The target is large ribosomal subunit protein uL6 from Colwellia psychrerythraea.

Target sequence: MSRVAKAPVVVPAGVTITLSGQDITVKGPIGELSRTIHSDVVVSQEENNIITNIVADVKGAWAQAGTTRALINNMVEGVSKGFEKKLVLQGVGYRAKAAGKSLDLSLGFSHPIKHAIPEGITCETPSQTEVTLKGCDKHLVGQTAANIRAYRKPEPYKGKGVRYVDEYVRRKEAKKK

Starting binder sequence: SYFEELEREMRELKRDIEKYLKNDEKLKEEYEERREIIRKMIRYFRKNYKKMSEEEKRRRFESLLPIIRRMRRYVREQA

The predicted pose of the binder on its target:
Amino acid sequence: MSRVAKAPVVVPAGVTITLSGQDITVKGPIGELSRTIHSDVVVSQEENNIITNIVADVKGAWAQAGTTRALINNMVEGVSKGFEKKLVLQGVGYRAKAAGKSLDLSLGFSHPIKHAIPEGITCETPSQTEVTLKGCDKHLVGQTAANIRAYRKPEPYKGKGVRYVDEYVRRKEAKKK
Amino acid sequence: SYFEELEREMRELKRDIEKYLKNDEKLKEEYEERREIIRKMIRYFRKNYKKMSEEEKRRRFESLLPIIRRMRRYVREQA
Repeated sequence: MSRVAKAPVVVPAGVTITLSGQDITVKGPIGELSRTIHSDVVVSQEENNIITNIVADVKGAWAQAGTTRALINNMVEGVSKGFEKKLVLQGVGYRAKAAGKSLDLSLGFSHPIKHAIPEGITCETPSQTEVTLKGCDKHLVGQTAANIRAYRKPEPYKGKGVRYVDEYVRRKEAKKK
Repeated sequence: SYFEELEREMRELKRDIEKYLKNDEKLKEEYEERREIIRKMIRYFRKNYKKMSEEEKRRRFESLLPIIRRMRRYVREQA
């Protein structure tokens, strides 16, 4: 594992990195992200490569360097390509409609649900049963998708609910006895 | 100034590496590499200093100085 954290993050064309002390800003065609680098980690840029190293050989320093490298890689991907999560509504009468900064959901409850979409996330409904979430921040996209799914998680018998498009839903077999 | 203090600490770090890591050439080379990364950070700060707000100047200094001092502390403890 000694070289994994040192493997460079490749910076594609159109992405600009600014390193200001322990602050990194990553700007690309579809957005900009900033983070503070962990105090055990130092980061440098050589041409189109971002390289992480440690400050001192203390316990956990290389793990922090690896985490930092992964975060920077996600920031670069986020501002260049973006991240997306897709959800599917499964069940009779279940519907979703994006309305600007909110998502309206009918999930079989007595009242409709209106979910506020966080700043930095684009929410689209390509059909009444499909939700697409897009953004630069991988964590925020994932968290938003998880919050929406949580309104009615898939149930194990018919799979009714809100699921990720690529989610395996464990089904309980109808084997009685 | 900020740069006088940062440069003094960097010179002391170089001296500490030479003194306390002299019998471990591999570790000495690793800390020389890490010191060089910090030196590049200081060079960027110096190059862009006049364009920075007073708050950013202070933030850069307060970020860099502890890193150098922590590295020096670890190196000195290897004696």

All structures and changes in binding described here come from computation, not from measurement.

## Candidate 1: Ser63Ala

Ser63, in the binder's third helix, hydrogen bonds to the backbone of Gln22 in a target loop. With Ser63Ala, predicted affinity drops sharply relative to the parent, the best design so far, which here is the starting sequence.

The model no longer places the binder with confidence. Alanine is serine without its hydroxyl, so the likely cause is the lost hydrogen bond, with nothing to compensate.

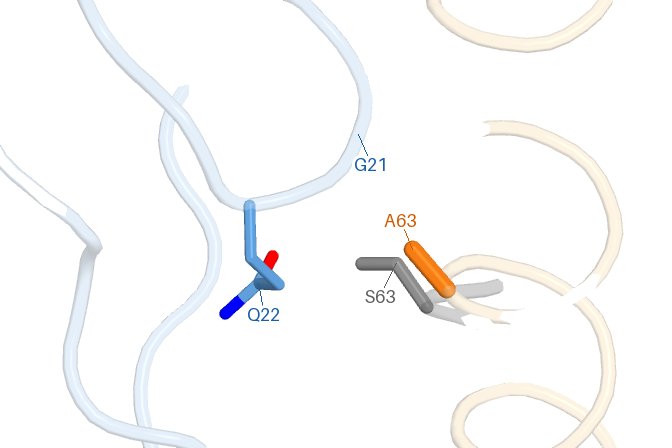
Ser63Ala near target Gly21 and Gln22, with the old side chain in gray, the new one in orange and target residues in blue. Throughout, dashed lines are the polar contacts of just the one model drawn; a bond that most other predictions lack is treated as absent in the text.

## Candidate 2: Glu56Gln

Glu56, earlier in the same helix, hydrogen bonds to target Ser20. What Glu56Gln does to predicted binding is reduce it.

Gln56 finds no lasting partner, and new contacts from binder Met41 and Tyr44 to the target do not make up the difference. A neutral amide is a weaker acceptor than a carboxylate, which may be why it lets go of the serine.

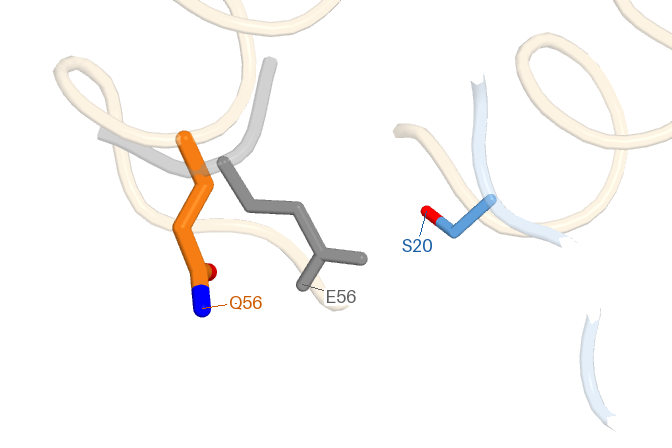
Glu56Gln beside target Ser20.

## Candidate 3: Met71Asn

Met71, in the third helix, rests against Val55 in a target loop. The computed verdict on Met71Asn is that it strongly destabilizes binding.

No reliable bound arrangement emerges. Asparagine is shorter and polar, and probably cannot cover a valine as the greasy methionine does.

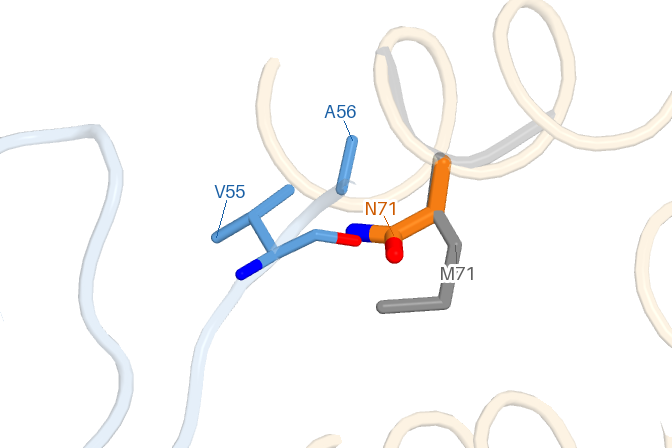
Met71Asn overlaid on the parent's pose, near target Val55 and Ala56.

## Candidate 4: Ile37Arg + Met71Phe

Ile37, in the binder's second helix, lies against the target's strands at Val42, Ser44 and Asn53, while Met71 covers target Val55. Predicted affinity for Ile37Arg + Met71Phe falls steeply.

The binder's position becomes uncertain. Arginine may bring a charge into a partly nonpolar site, and the rigid phenylalanine may not fit where methionine does. Since they arrive together, neither can be singled out.

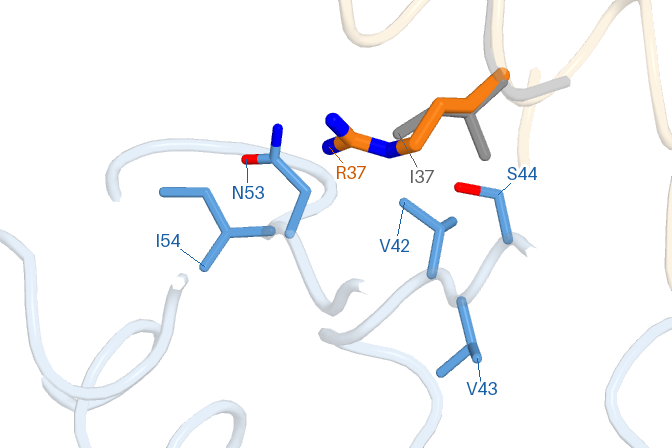
Ile37Arg overlaid on the parent's pose, near target Val42, Ser44 and Asn53.

## Candidate 5: Arg34Gln

Arg34, in the second helix, lies along target Asn53 and Ile54, hydrogen bonds to Asn53 and forms a salt bridge with target Asp57. The modelled effect of Arg34Gln is to weaken binding greatly.

The complex cannot be modelled with confidence. Glutamine can still hydrogen bond, but it lacks the charge and length that presumably let arginine serve both the strand and the acidic loop.

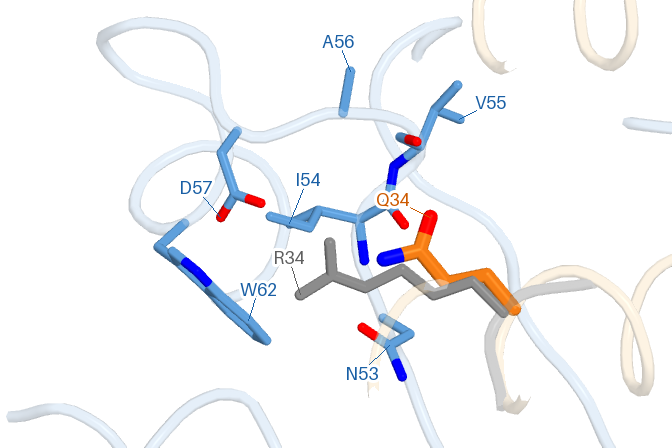
Arg34Gln overlaid on the parent's pose, near target Asn53, Ile54 and Asp57.

## Candidate 6: Arg70Met

Arg70, in the third helix, hydrogen bonds to the backbone of target Ser39 and pairs with target Asp40. Arg70Met is predicted to be highly destabilizing for binding.

The binder has no well-defined placement. Methionine keeps much of arginine's length but has neither charge nor donor groups, suggesting that this loop needs the polar tip.

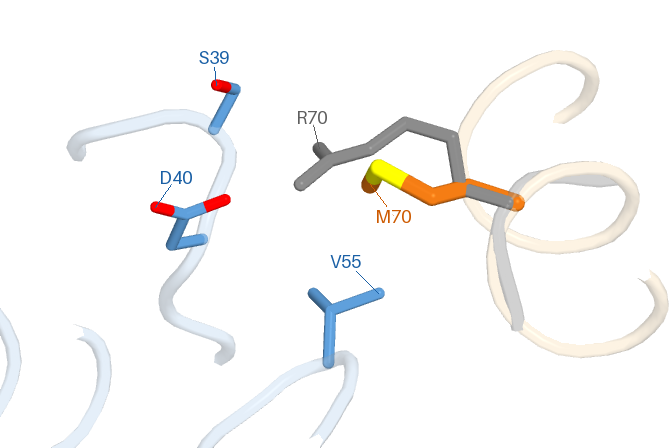
Arg70Met overlaid on the parent's pose, near target Ser39 and Asp40.

## Candidate 7: Lys40Arg

Lys40, in the second helix, makes a salt bridge with Glu46 on a target strand. Predicted affinity for Lys40Arg goes down.

Arg40 keeps the salt bridge. Elsewhere, binder Leu64 meets target Gly21, while binder Arg34 loses its packing against target Asn53. The bulkier group may shift the helix, though the contacts give no firm explanation. Conserving charge does not guarantee an equivalent residue.

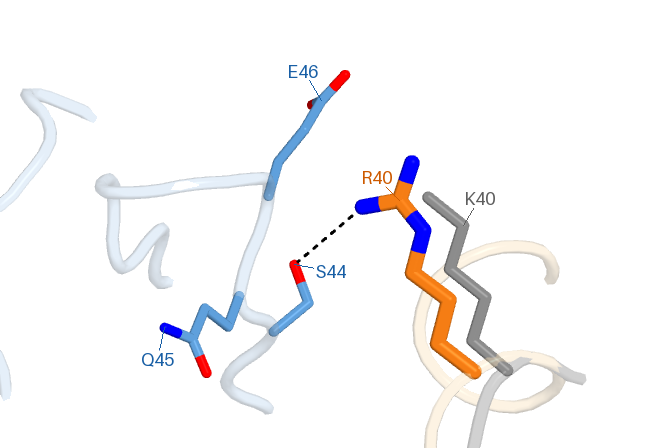
Lys40Arg beside target Ser44, Gln45 and Glu46.

## Candidate 8: Ile37Thr

Binder Ile37 sits against target Val42, Ser44 and Asn53. What Ile37Thr does to computed binding is weaken it.

Thr37 still touches Val42 and Asn53 but not Ser44. Some contacts appear nearby, but binder Arg34 loses its hydrogen bond to target Asn53, and binder Tyr74 leaves target Asp57. A smaller, more polar side chain probably fills this site less well.

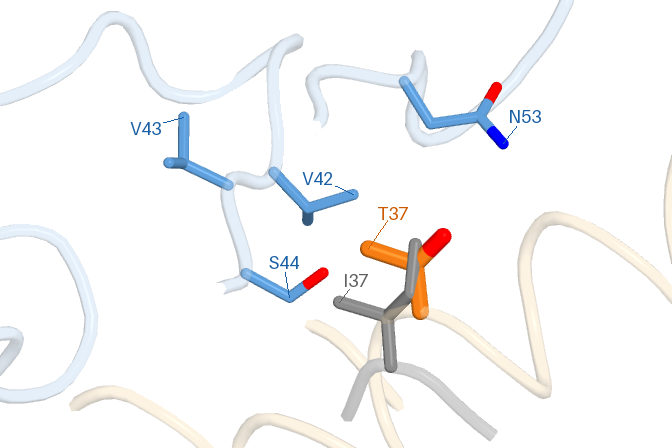
Ile37Thr against target Val42, Ser44 and Asn53.

## Candidate 9: Glu36Arg + Ile37Met

Binder Glu36 has no regular contact with the target, whereas its neighbor Ile37 touches target Val42, Ser44 and Asn53. The computed verdict on Glu36Arg + Ile37Met is stabilizing for binding, and this candidate becomes the parent.

Met37 keeps Val42 and Asn53 and trades Ser44 for target Val43 and Ile51, while Arg36 stays unengaged. A flexible nonpolar chain plausibly spreads across the strands better than branched isoleucine. However, the charge reversal at 36 could act at a distance, so the credit belongs to the pair.

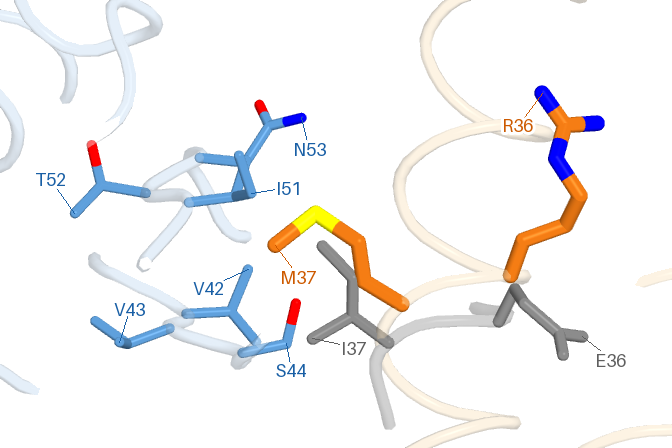
Glu36Arg + Ile37Met, with target Val42, Val43, Ile51 and Asn53.

## Candidate 10: Glu33Arg + Ser63Arg

In the new parent, Glu33 of the second helix forms a salt bridge with target Lys6. Binder Ser63 touches target Gly21 and hydrogen bonds to the Gln22 backbone. Predicted affinity for Glu33Arg + Ser63Arg stays about the same, and the parent is kept.

Arg33 only grazes target Asn53, while Arg63 lies against target Gln22 and Thr36. Binder Arg70 loses its salt bridge to target Asp40, and binder Tyr44 gains target Thr18 and Leu19. Unlike alanine, arginine at 63 may replace the hydrogen bond with packing, although the two substitutions could also mask each other.

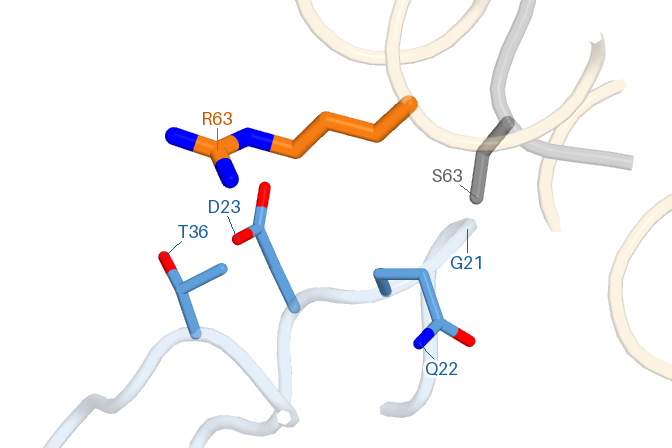
Ser63Arg near target Gly21, Gln22 and Thr36.

## Candidate 11: Tyr74His

Tyr74, late in the third helix, covers target Ala56 and Asp57. The expected effect of Tyr74His is to reduce binding.

His74 reaches only Ala56. Binder Tyr31 also stops packing against Asp57, and binder Arg34 loses its hydrogen bond to target Asn53. The larger ring seems to support a cluster of interactions around this loop.

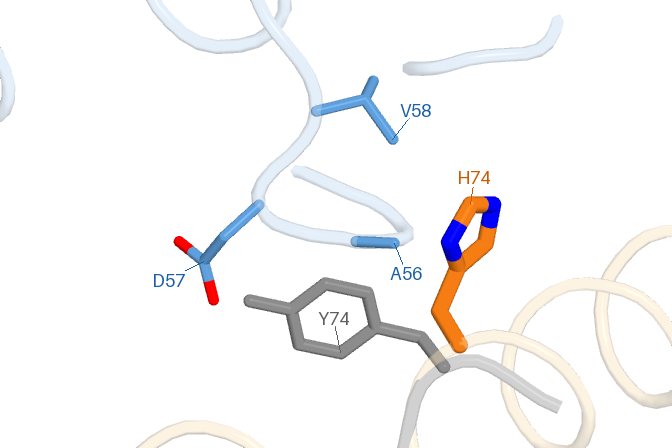
Tyr74His beside target Ala56 and Asp57.

## Candidate 12: Ile67Leu

Ile67, in the third helix, sits between target Gln22 and Val55. Ile67Leu is predicted to stabilize binding and is carried forward.

Leu67 itself touches only Gln22. Binder Met37, Met41 and Tyr44 gain contact with target Ser44, Gly21 and Leu19 respectively, while binder Tyr31 and Arg60 give up some contact. These shifts do not clearly explain the gain. Leucine suits helices better than isoleucine, and its shape may let the binder settle differently.

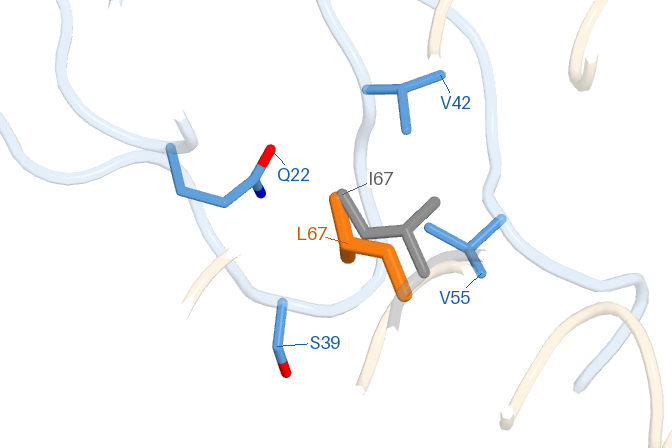
Ile67Leu among target Gln22, Val42 and Val55.

## Candidate 13: Tyr31Pro

Tyr31, in the second helix, leans on target Ala56 and hydrogen bonds to both the backbone and side chain of target Asp57. Predicted affinity for Tyr31Pro goes far down.

The model finds no convincing complex. Proline removes the ring and hydroxyl, and it also lacks the backbone NH that a helix needs. Lost contacts and a distorted helix could both contribute.

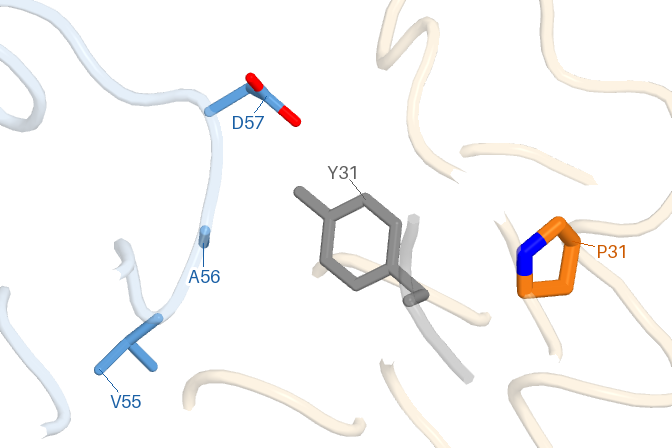
Tyr31Pro overlaid on the parent's pose, near target Ala56 and Asp57.

## Candidate 14: Arg70Ser

In the current parent, binder Arg70 lies against target Ser39 and hydrogen bonds to its backbone. What Arg70Ser does to predicted binding is reduce it severely.

The placement again becomes unreliable. Methionine offers length without a donor, and serine a donor without length, so the site appears to need both, and perhaps the charge as well.

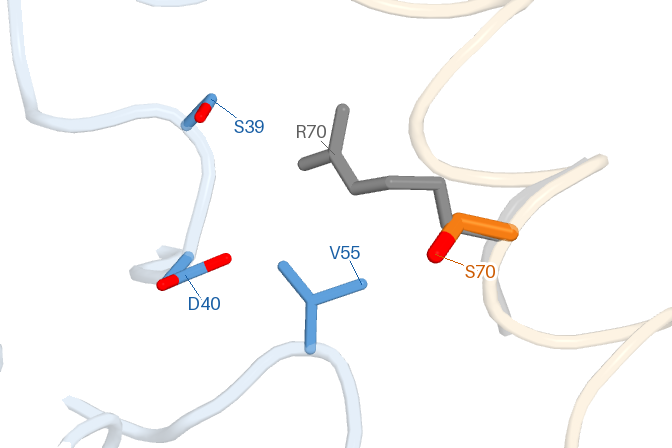
Arg70Ser overlaid on the parent's pose, near target Ser39 and Asp40.

## Candidate 15: Met41Gln

Met41, in the second helix, rests on target Gly21. The computed verdict on Met41Gln is stabilizing for binding, and it becomes the parent.

Gln41 keeps that contact and adds a hydrogen bond to the Gly21 backbone. Binder Met37 reaches target Thr52, binder Tyr44 withdraws, and binder Arg60 moves its backbone hydrogen bond from target Ser20 to Leu19. Glycine leaves its backbone accessible, so an amide of about methionine's size is likely the better partner.

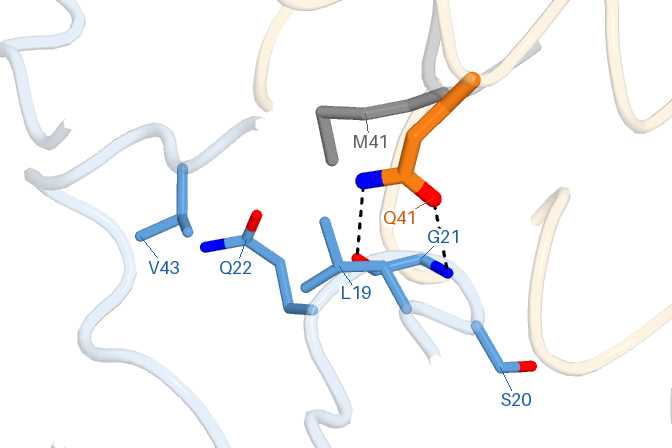
Met41Gln beside target Ser20, Gly21 and Gln22.

## Candidate 16: Lys40Asn

Binder Lys40 now hydrogen bonds to the backbone of target Gln45 as well as pairing with Glu46. Predicted affinity for Lys40Asn goes down, and the parent stands.

The short, neutral Asn40 only brushes Glu46, and a new hydrogen bond from binder Gln41 to the target Val43 backbone does not compensate. Since arginine also fares worse, lysine's particular combination of charge, reach and slenderness seems to matter.

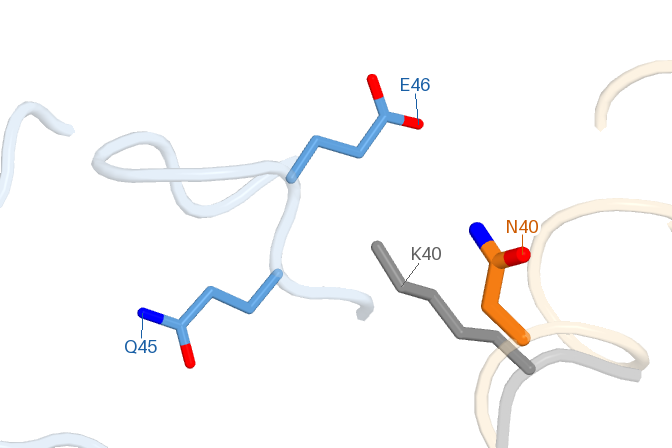
Lys40Asn beside target Gln45 and Glu46.

## The resulting design

The best design is candidate 15, carrying Glu36Arg + Ile37Met + Met41Gln + Ile67Leu. Its predicted binding is far better than that of the starting sequence, and its interface is modelled with confidence.

Final binder sequence: SYFEELEREMRELKRDIEKYLKNDEKLKEEYEERRRMIRKQIRYFRKNYKKMSEEEKRRRFESLLPLIRRMRRYVREQA

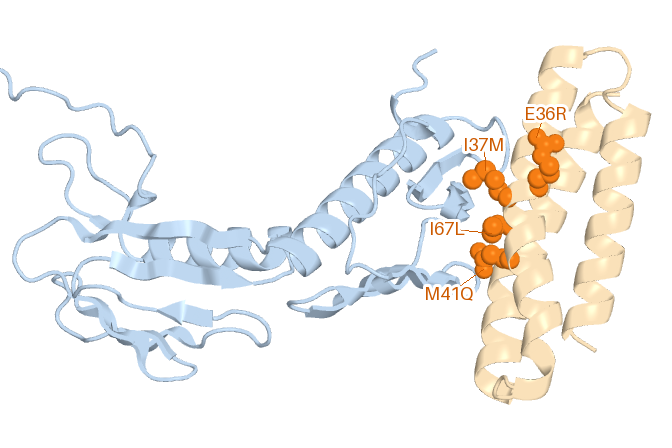
The final complex, with the target in pale blue, the binder in pale orange and side chains that differ from the start as orange spheres.

## What the target wants from a binder

The predictions favor nonpolar side chains of the right shape in the middle of the interface. Binder Met37, introduced alongside Arg36, spreads over the target strands at Val42 to Ser44 and Ile51 to Asn53. In the final design, Leu67 and Met71 both meet target Val55. Around the target's Ala56 and Asp57, the favored binder residues are tyrosines at 31 and 74 and a long, positive arginine at 34.

Exposed target backbone calls for well-placed hydrogen bond donors: binder Gln41 for Gly21, Ser63 for Gln22 and Arg70 for Ser39. Arginine at 63 is tolerated, at least together with Arg33. Lysine at binder position 40 is preferred for target Glu46, and glutamate over glutamine at 56, although Glu56 has no steady contact in the final design.

The predictions argue against small polar residues at binder positions 37 and 71, uncharged replacements at 34, 40 and 70, alanine at 63, a smaller ring at 74 and proline at 31. Even similar side chains need checking individually, since Lys40Arg lowers predicted affinity while Ile67Leu raises it.